Biochemist: This site on Alteromonas heme oxygenase mixes greasy methionine and aromatic side chains with lysines, arginines and glutamates. How does a 78-residue minibinder cover the first kind while satisfying the second?

The target is: MRNLFTALKQDTQANHSVLENTFPFSIYHDDSLFDEKAYLAILKIMSMFHQAAAEAVQQAELRAPALTPIASMINSDVIQNALNKDILALTKSSLTRDTHASDTYKTKAYADIHPNKPSTLSSNSPTSQAISAIYVWLGSSMGANIIVRRLNAMERDIPTNYYQAMAGCAKAWVSFKQEVDRLIPKLGLEDEAFVADAVTDANAWFTYLISLADVVVHDATQAVAVN

The starting binder is: FDFEKYENISTPEGMKEFLTAVSKEVRKDPSKELFDNFLNIVLKFQSNHWDQPDLDLLSMIHSTLDLVEKKYDEWWAQ

Predicted starting complex, target first:
């Protein structure tokens, strides 16, 4: 039987790679691909993810109070505040900088992003639901420090409050793995069925993020076709 | 500087070797090319190894990021 985190890494790697290479997330691979409206779309997608993940962890904690130590490792209010600051700044900048016809398709595409359809978690395990959500939350913090440095090096005032907040989450990752390693034996969850539940739930989060990214690509393609 | 040597770093030890090499190079010959390639290599490593935090490695990454950024800003201001 594989260790839980080994299984999570190995069995979610494909979807994680798809996500990183899917527009709008792919703009970080090349400075020439950077687009402030794509960046705004990323922040809106991540706002929906962080809201859904925080709710899932809260519901799991209500069912299983033993989860409180790991549930406390994420802070939705801090992250949403950072996202709101950046989204507001980008929305104001977009209105003042670009009023030409090319904005028509991007405005429609990003305005149609809807927060109402998180992926359905398939396991009935509150421990799996909490661990998977926190795993993807903290995993999304990797690379944030590089993204901040790249954005700061651009000759524009690109707001970085979200990624600065996410860059601070790396210490929580260490604590999270330590607490999960303590918690799993205590709860008697050292079995293949639990590992499979955690992998399934973590991949549901990645599939949710990929589906939100696909909506952005689909809307952009339709907007260009109308023009 | 030979970025191809470090294109596919797979171990924490390999990353520490790369960070050391970049620290020496950036003190001697900073450039936009060094800055951009450094960021790409570190981002690729973090993306591939995100479930294996090493606090000493993370600290070294942050220290090297600060050095590279400082030297690049100094070079650009000339």
């Amino acid at each position: 039987m594989r260790n839980l985190f080994t299984a999570l890494k190995q069995d979610t790697q494909a979807n994680h790679s798809v996500l990183e290479n899917t527009f709008p997330f792919s703009i970080y691979h090349d400075d020439s691909l950077f687009d402030e409206k794509a960046y705004l779309a990323i922040l809106k997608i991540m706002s929906m993810f962080h809201q859904a993940a925080a709710e899932a962890v809260q519901q799991a904690e209500l069912r299983a109070p033993a989860l409180t130590p790991i549930a406390s490792m994420i802070n939705s209010d801090v992250i949403q505040n950072a996202l709101n600051k950046d989204i507001l700044a980008l929305t104001k900048s977009s209105l003042t900088r670009d009023t030409h016809a090319s904005d028509t398709y991007k405005t429609k595409a990003y305005a149609d992003i809807h927060p109402n359809k998180p992926s359905t978690l398939s396991s009935n395990s509150p421990t799996s639901q909490a661990i998977s959500a926190i795993y993807v939350w903290l995993g999304s913090s990797m690379g944030a420090n590089i993204i901040v440095r790249r954005l700061n090096a651009m000759e524009r005032d690109i707001p970085t409050n979200y990624y600065q907040a996410m860059a601070g989450c790396a210490k929580a990752w260490v604590s999270f793995k330590q607490e999960v390693d303590r918690l799993i034996p205590k709860l008697g969850l050292e079995d293949e069925a639990f590992v499979a539940d955690a992998v399934t739930d973590a991949n549901a989060w990645f599939t949710y993020l990929i589906s939100l990214a696909d909506v952005v690509v689909h809307d952009a393609t339709q907007a260009v076709a109308v023009n | 500087f030979d970025f191809e040597k470090y294109e596919n770093i797979s171990t924490p030890e390999g990353m520490k070797e790369f960070l050391t090499a970049v620290s020496k190079e950036v003190r001697k010959d900073p450039s936009k090319e060094l800055f951009d390639n450094f960021l790409n290599i570190v981002l690729k490593f973090q993306s591939n190894h995100w479930d294996q935090p090493d606090l000493d490695l993370l600290s070294m990454i942050h220290s090297t990021l600060d050095l590279v950024e400082k030297k690049y800003d100094e070079w650009w201001a000339q």

Structural biologist: Comparing variants offers clues. Every structure and binding change here comes from a model's prediction of the interface, and none is measured.

Biochemist: What's the likely effect of Trp50→Leu, in the binder's second helix?

Structural biologist: The starting binder can't be placed reliably on the target, so Trp50 has no dependable partners. The mutation likely brings a loss in binding. This candidate's placement is also uncertain, so contacts can't explain why. The start remains the working design.

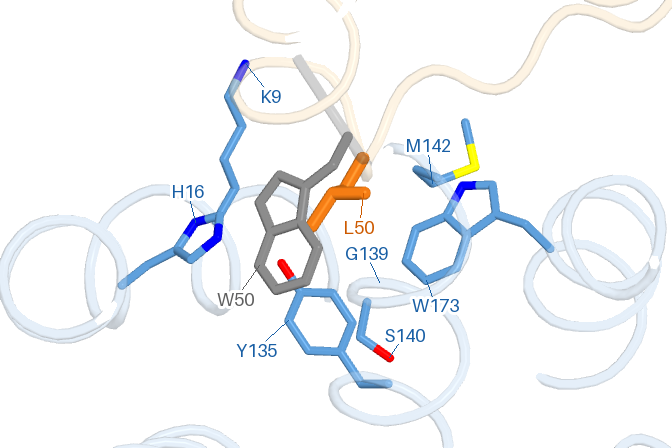
Binder Trp50→Leu is shown near target Tyr135, Met142 and Trp173, with the old side chain gray, the new one orange and target residues blue. These views use one predicted model apiece and draw its polar contacts as dashes; the text counts only contacts that most of the models share.

Biochemist: Is Pro53→Ile, in the loop after that helix, a gain or a loss?

Structural biologist: Pro53 has no trustworthy contacts either. This is a large predicted gain, and it becomes the working design. The binder now has a defined position, with Ile53 grazing target Met142, Trp173 and Val174. Such light contact suggests that freeing the loop from proline's constraint may matter too.

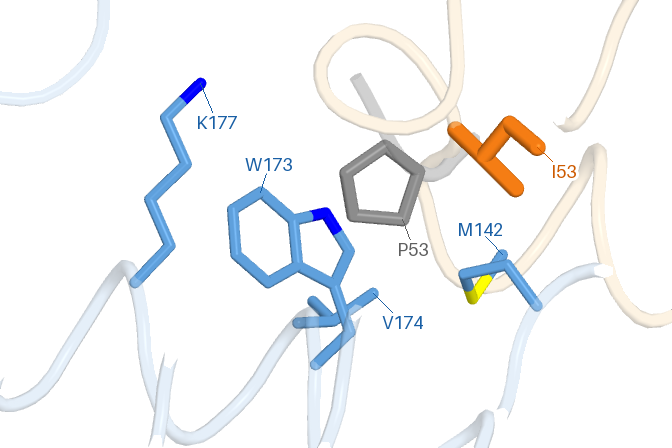
Binder Pro53→Ile is shown with target Met142, Trp173, Val174 and Lys177.

Biochemist: Characterise the binding outcome of Asn48→His, in the second helix.

Structural biologist: Asn48 just brushes target Lys9. Predicted binding is essentially unchanged, so asparagine stays. Histidine hydrogen-bonds to target Glu20, but binder Leu58 and Leu65 lose some packing, which may offset that.

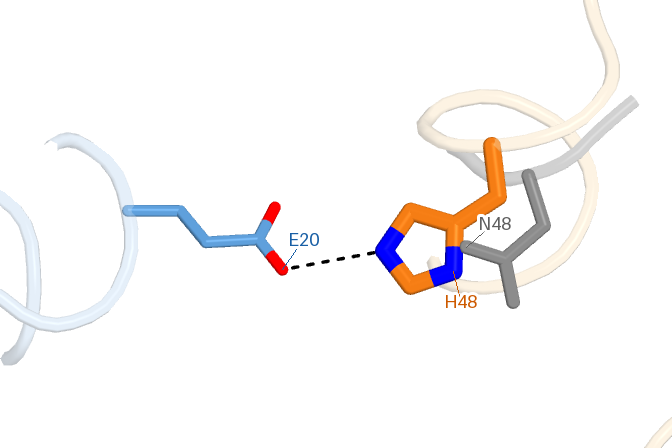
Binder Asn48→His is shown with target Glu20.

Biochemist: With Ile53 in place, does Trp50→Leu make a tighter or a looser binder?

Structural biologist: Trp50 now lies against target Tyr135, Gly139, Met142 and Trp173, with a backbone hydrogen bond to Trp173. The candidate is predicted to be much tighter, and Leu50 is carried forward. Leucine keeps all of that except the Gly139 contact, while binder Lys32 gains a salt bridge to target Asp31 and binder Asn48 a hydrogen bond to target Gln13. Some other contacts go, but the smaller residue may seat the helix better. The same mutation can evidently fare differently when the neighbouring loop changes.

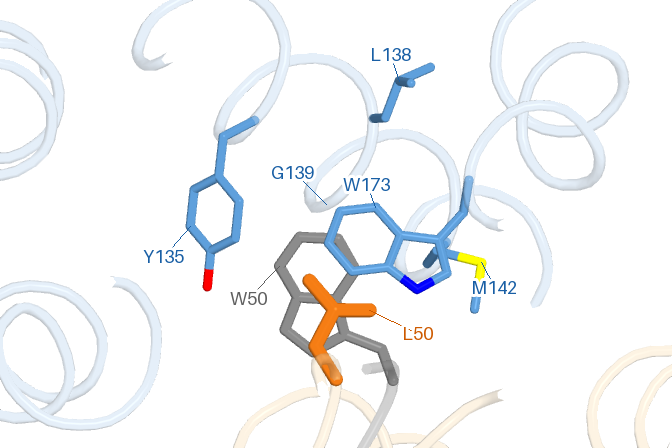
Binder Trp50→Leu is shown with target Tyr135, Gly139, Met142 and Trp173.

Biochemist: What is Leu50→Phe likely to do?

Structural biologist: Leu50 nestles against target Tyr135, Met142 and Trp173. A large loss in binding is likely, so leucine stays. Phenylalanine keeps those partners and adds Gly139, but binder Asn48 and Ile53 lose their hydrogen bonds to target Gln13 and Lys177. The rigid ring may nudge its neighbours out of position.

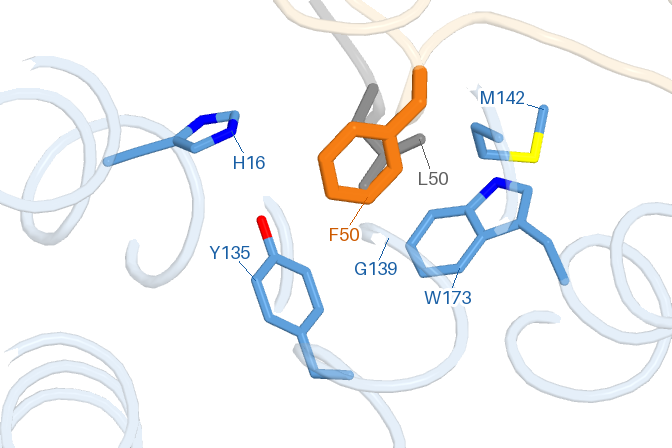
Binder Leu50→Phe is shown with target Tyr135, Gly139, Met142 and Trp173.

Biochemist: In your view, is Leu50→Ala a gain or a loss?

Structural biologist: This trims the side chain that reaches target Tyr135, Met142 and Trp173. Seemingly a loss, by the prediction, and it isn't kept. Alanine retains only the backbone bond and packing with Trp173, so it is probably too short to fill the space.

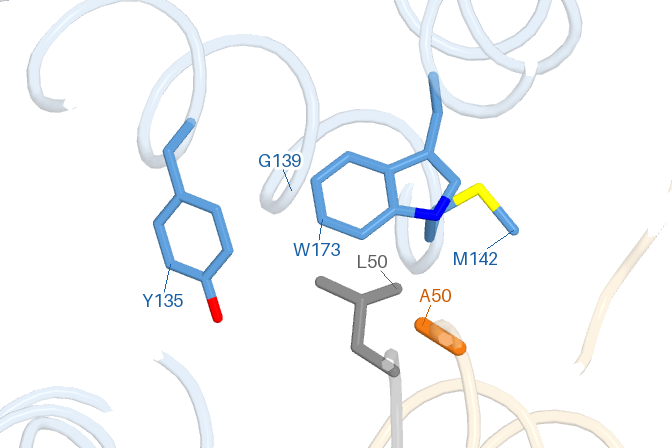
Binder Leu50→Ala is shown with target Tyr135, Met142 and Trp173.

Biochemist: How would you characterise Leu50→Lys?

Structural biologist: Leucine's target partners are the same methionine and aromatic rings. Predicted binding is severely impaired, and leucine stays. The candidate has no reliable placement, plausibly because burying a charge among those side chains is costly.

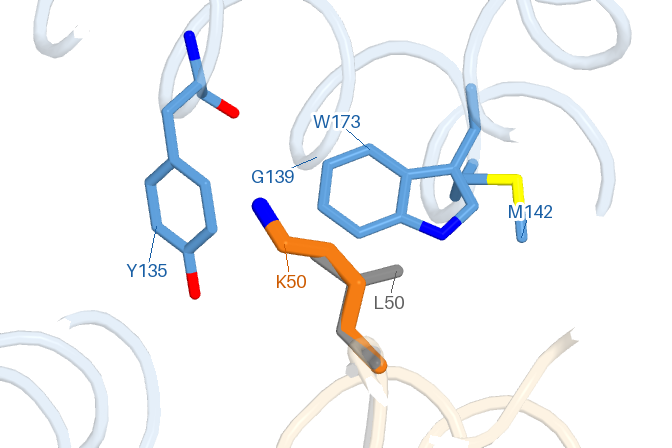
Binder Leu50→Lys is overlaid on the working design's pose, with target Tyr135, Met142 and Trp173.

Biochemist: Is Trp76→Arg, in the third helix, tighter or looser than the working design?

Structural biologist: Trp76 rests on Glu155, in a target loop. The candidate is predicted to be tighter and becomes the working design. Arginine hydrogen-bonds to the backbone of target Asn152 and Ala153 and lies against Ala153. Its donor groups probably suit the carbonyls at this helix end, and its charge may complement Glu155.

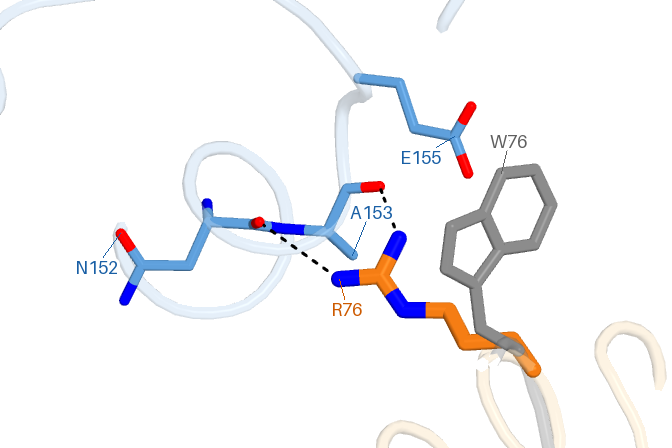
Binder Trp76→Arg is shown with target Asn152, Ala153 and Glu155.

Biochemist: What's the likely effect of Leu50→Pro?

Structural biologist: In this working design, Leu50 touches target Met142 and Trp173, and its backbone bonds to Trp173. A loss in binding is expected, so it isn't adopted. Proline meets target Lys9 and Trp173 but gives up Met142 and the hydrogen bond, perhaps because it has little reach and no amide hydrogen.

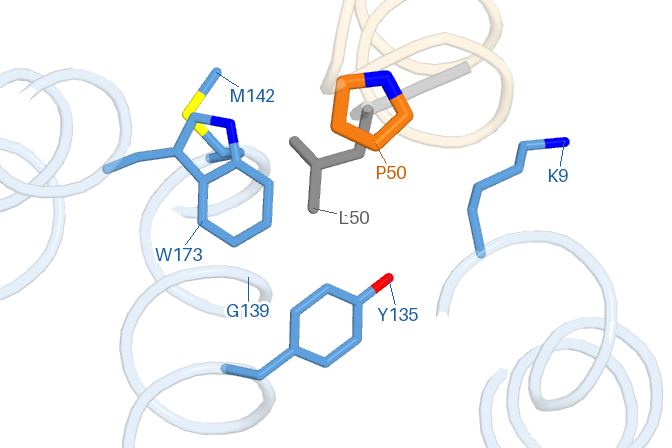
Binder Leu50→Pro is shown with target Lys9, Met142 and Trp173.

Biochemist: Would you call Leu50→Tyr a gain or a loss?

Structural biologist: Leucine's hold on target Met142 and Trp173 is again the reference. It's a large predicted loss, and leucine stays. Tyrosine touches target Lys9, Tyr135 and Trp173 and hydrogen-bonds to Tyr135. That apparently can't repay losing Met142, the backbone bond and the salt bridge to target Asp31.

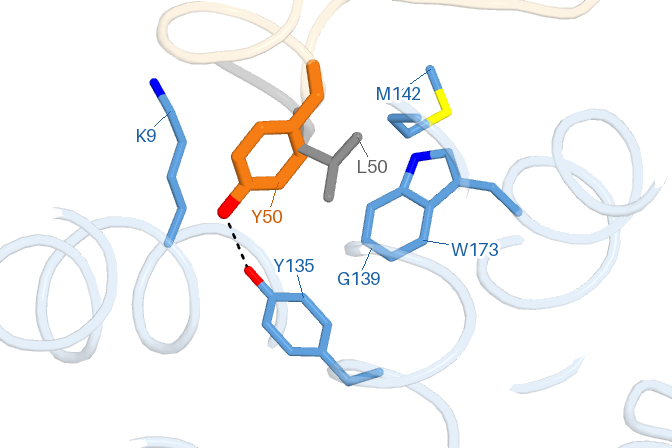
Binder Leu50→Tyr is shown with target Lys9, Tyr135, Met142 and Trp173.

Biochemist: Characterise the outcome of Asn48→Asp.

Structural biologist: Asn48 now hydrogen-bonds to target Gln13. Computed binding is about the same, so the working design stands. Aspartate only skims target Lys9 and Gln13, which suggests the bond is dispensable.

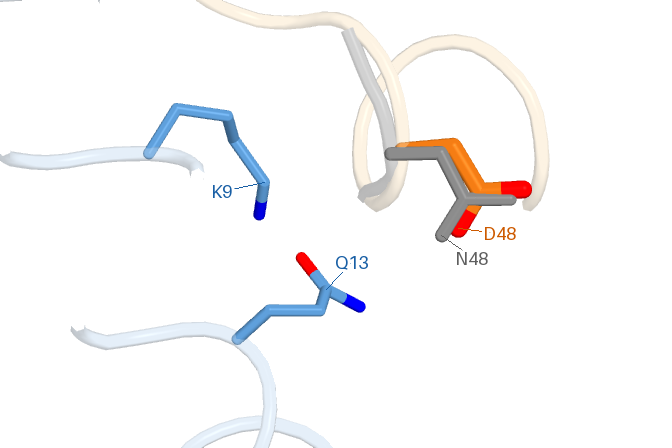
Binder Asn48→Asp is shown with target Lys9 and Gln13.

Biochemist: With Arg76 present, is Leu50→Trp tighter or looser?

Structural biologist: Leucine has its backbone bond to target Trp173 and its packing there and on Met142. The prediction is looser, so leucine remains. Tryptophan spreads across target Phe5, Tyr135, Trp173 and Lys177, without Met142 or the bond. Its bulk seems to force a different seating.

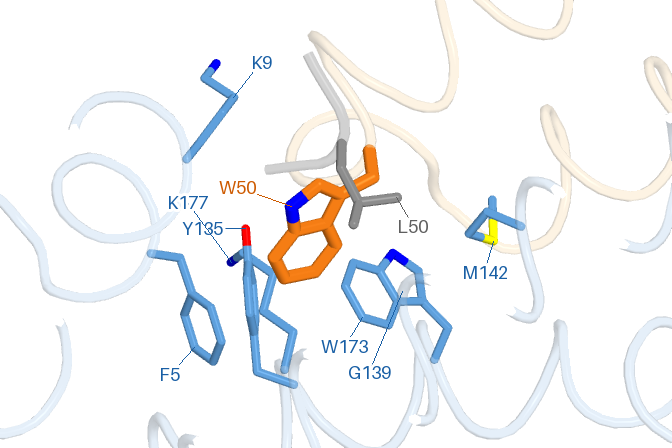
Binder Leu50→Trp is shown with target Phe5, Tyr135, Trp173 and Lys177.

Biochemist: What effect do you expect from Asp51→Trp, next along the helix?

Structural biologist: Asp51 sits against target Phe5, Thr6 and Lys9, hydrogen-bonding to Thr6 and, through its backbone, to Lys177. I expect a large loss in binding, and aspartate stays. Tryptophan keeps the backbone bond and touches target Phe5, Trp173 and Lys177, but leaves Thr6 and Lys9. A small acid probably fits better beside that hydroxyl and those lysines.

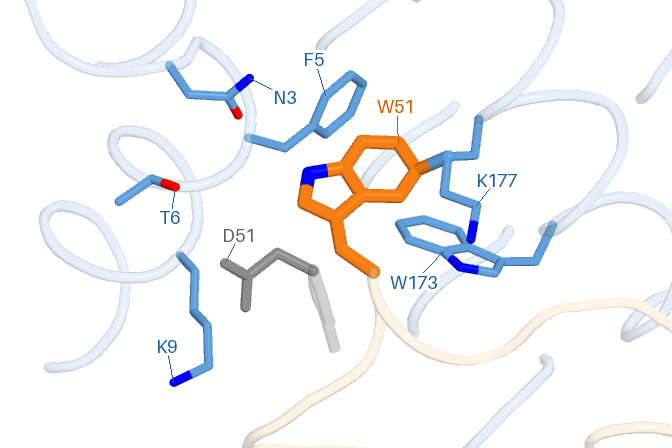
Binder Asp51→Trp is shown with target Phe5, Thr6, Lys9, Trp173 and Lys177.

Biochemist: Is Arg76→Glu a gain or a loss?

Structural biologist: Arg76 bonds to the backbone of target Asn152 and Ala153. The model points to a loss, so arginine is retained. Glutamate can't donate those bonds, and it sits near target Glu155, which presumably repels it.

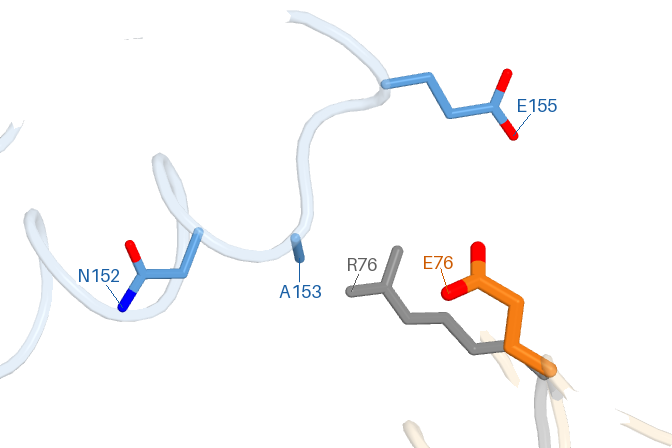
Binder Arg76→Glu is shown with target Asn152, Ala153 and Glu155.

Biochemist: Describe the binding outcome of Leu50→Gln.

Structural biologist: Leu50 spans target Met142 and Trp173. Modelled binding is impaired, and leucine stays. Glutamine keeps only packing against Trp173, without the backbone bond. Since it is similar in size, its polarity is the likelier problem.

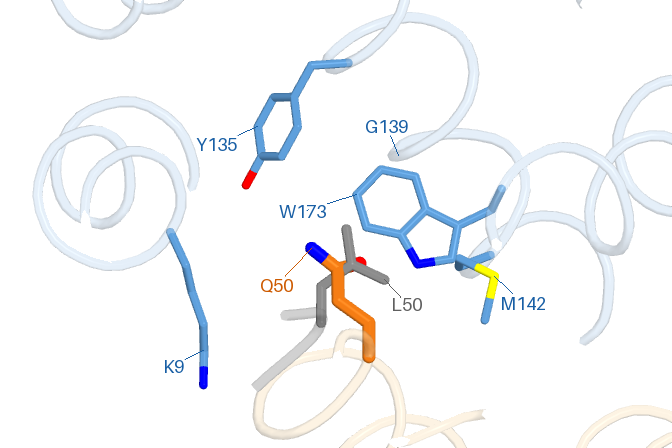
Binder Leu50→Gln is shown with target Tyr135, Met142 and Trp173.

Biochemist: Does Ile53→Tyr, in the loop, bind more tightly or more loosely?

Structural biologist: Ile53 leans on target Met142, and its backbone bonds to target Lys177. Binding is predicted to be looser, so isoleucine stays. Tyrosine still reaches Met142 but loses the bond, perhaps because the ring displaces the loop.

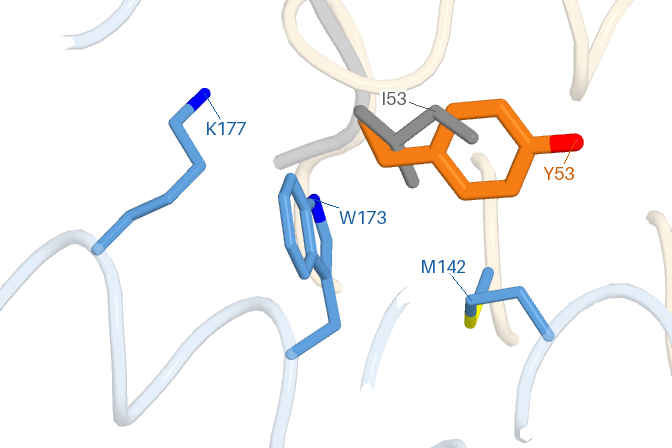
Binder Ile53→Tyr is shown with target Met142, Trp173 and Lys177.

Biochemist: Which candidate ranks best overall?

Structural biologist: The one combining Pro53→Ile, Trp50→Leu and Arg76 in place of Trp76. It has a confidently modelled interface and is predicted to bind far better than the start.

Its sequence is: FDFEKYENISTPEGMKEFLTAVSKEVRKDPSKELFDNFLNIVLKFQSNHLDQIDLDLLSMIHSTLDLVEKKYDEWRAQ

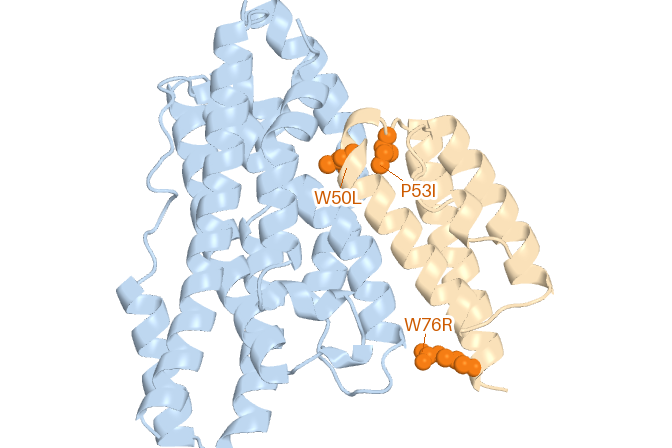
The final complex is shown with the target pale blue, the binder pale orange and the side chains that differ from the start as orange spheres.

Biochemist: So what does this target want from a binder?

Structural biologist: The predictions favor branched aliphatic side chains at binder positions 50 and 53: leucine against target Met142 and Trp173, and isoleucine against Met142, each with its backbone hydrogen bond intact. They favor a small acid at 51, beside target Thr6 and Lys9, and a positive hydrogen-bond donor at 76, facing the backbone of target Asn152 and Ala153. Position 48 accepts asparagine, histidine or aspartate about equally.

Binder Leu39, Val42, Leu43 and Leu65 also cover target Ile146, and binder Asp66 and Glu69 pair with target Arg149, though no mutation tests them.

Once the loop carries isoleucine, the predictions disfavor aromatics, alanine, proline, glutamine and lysine at 50. They also argue against tryptophan at 51, proline or tyrosine at 53, and an acid at 76.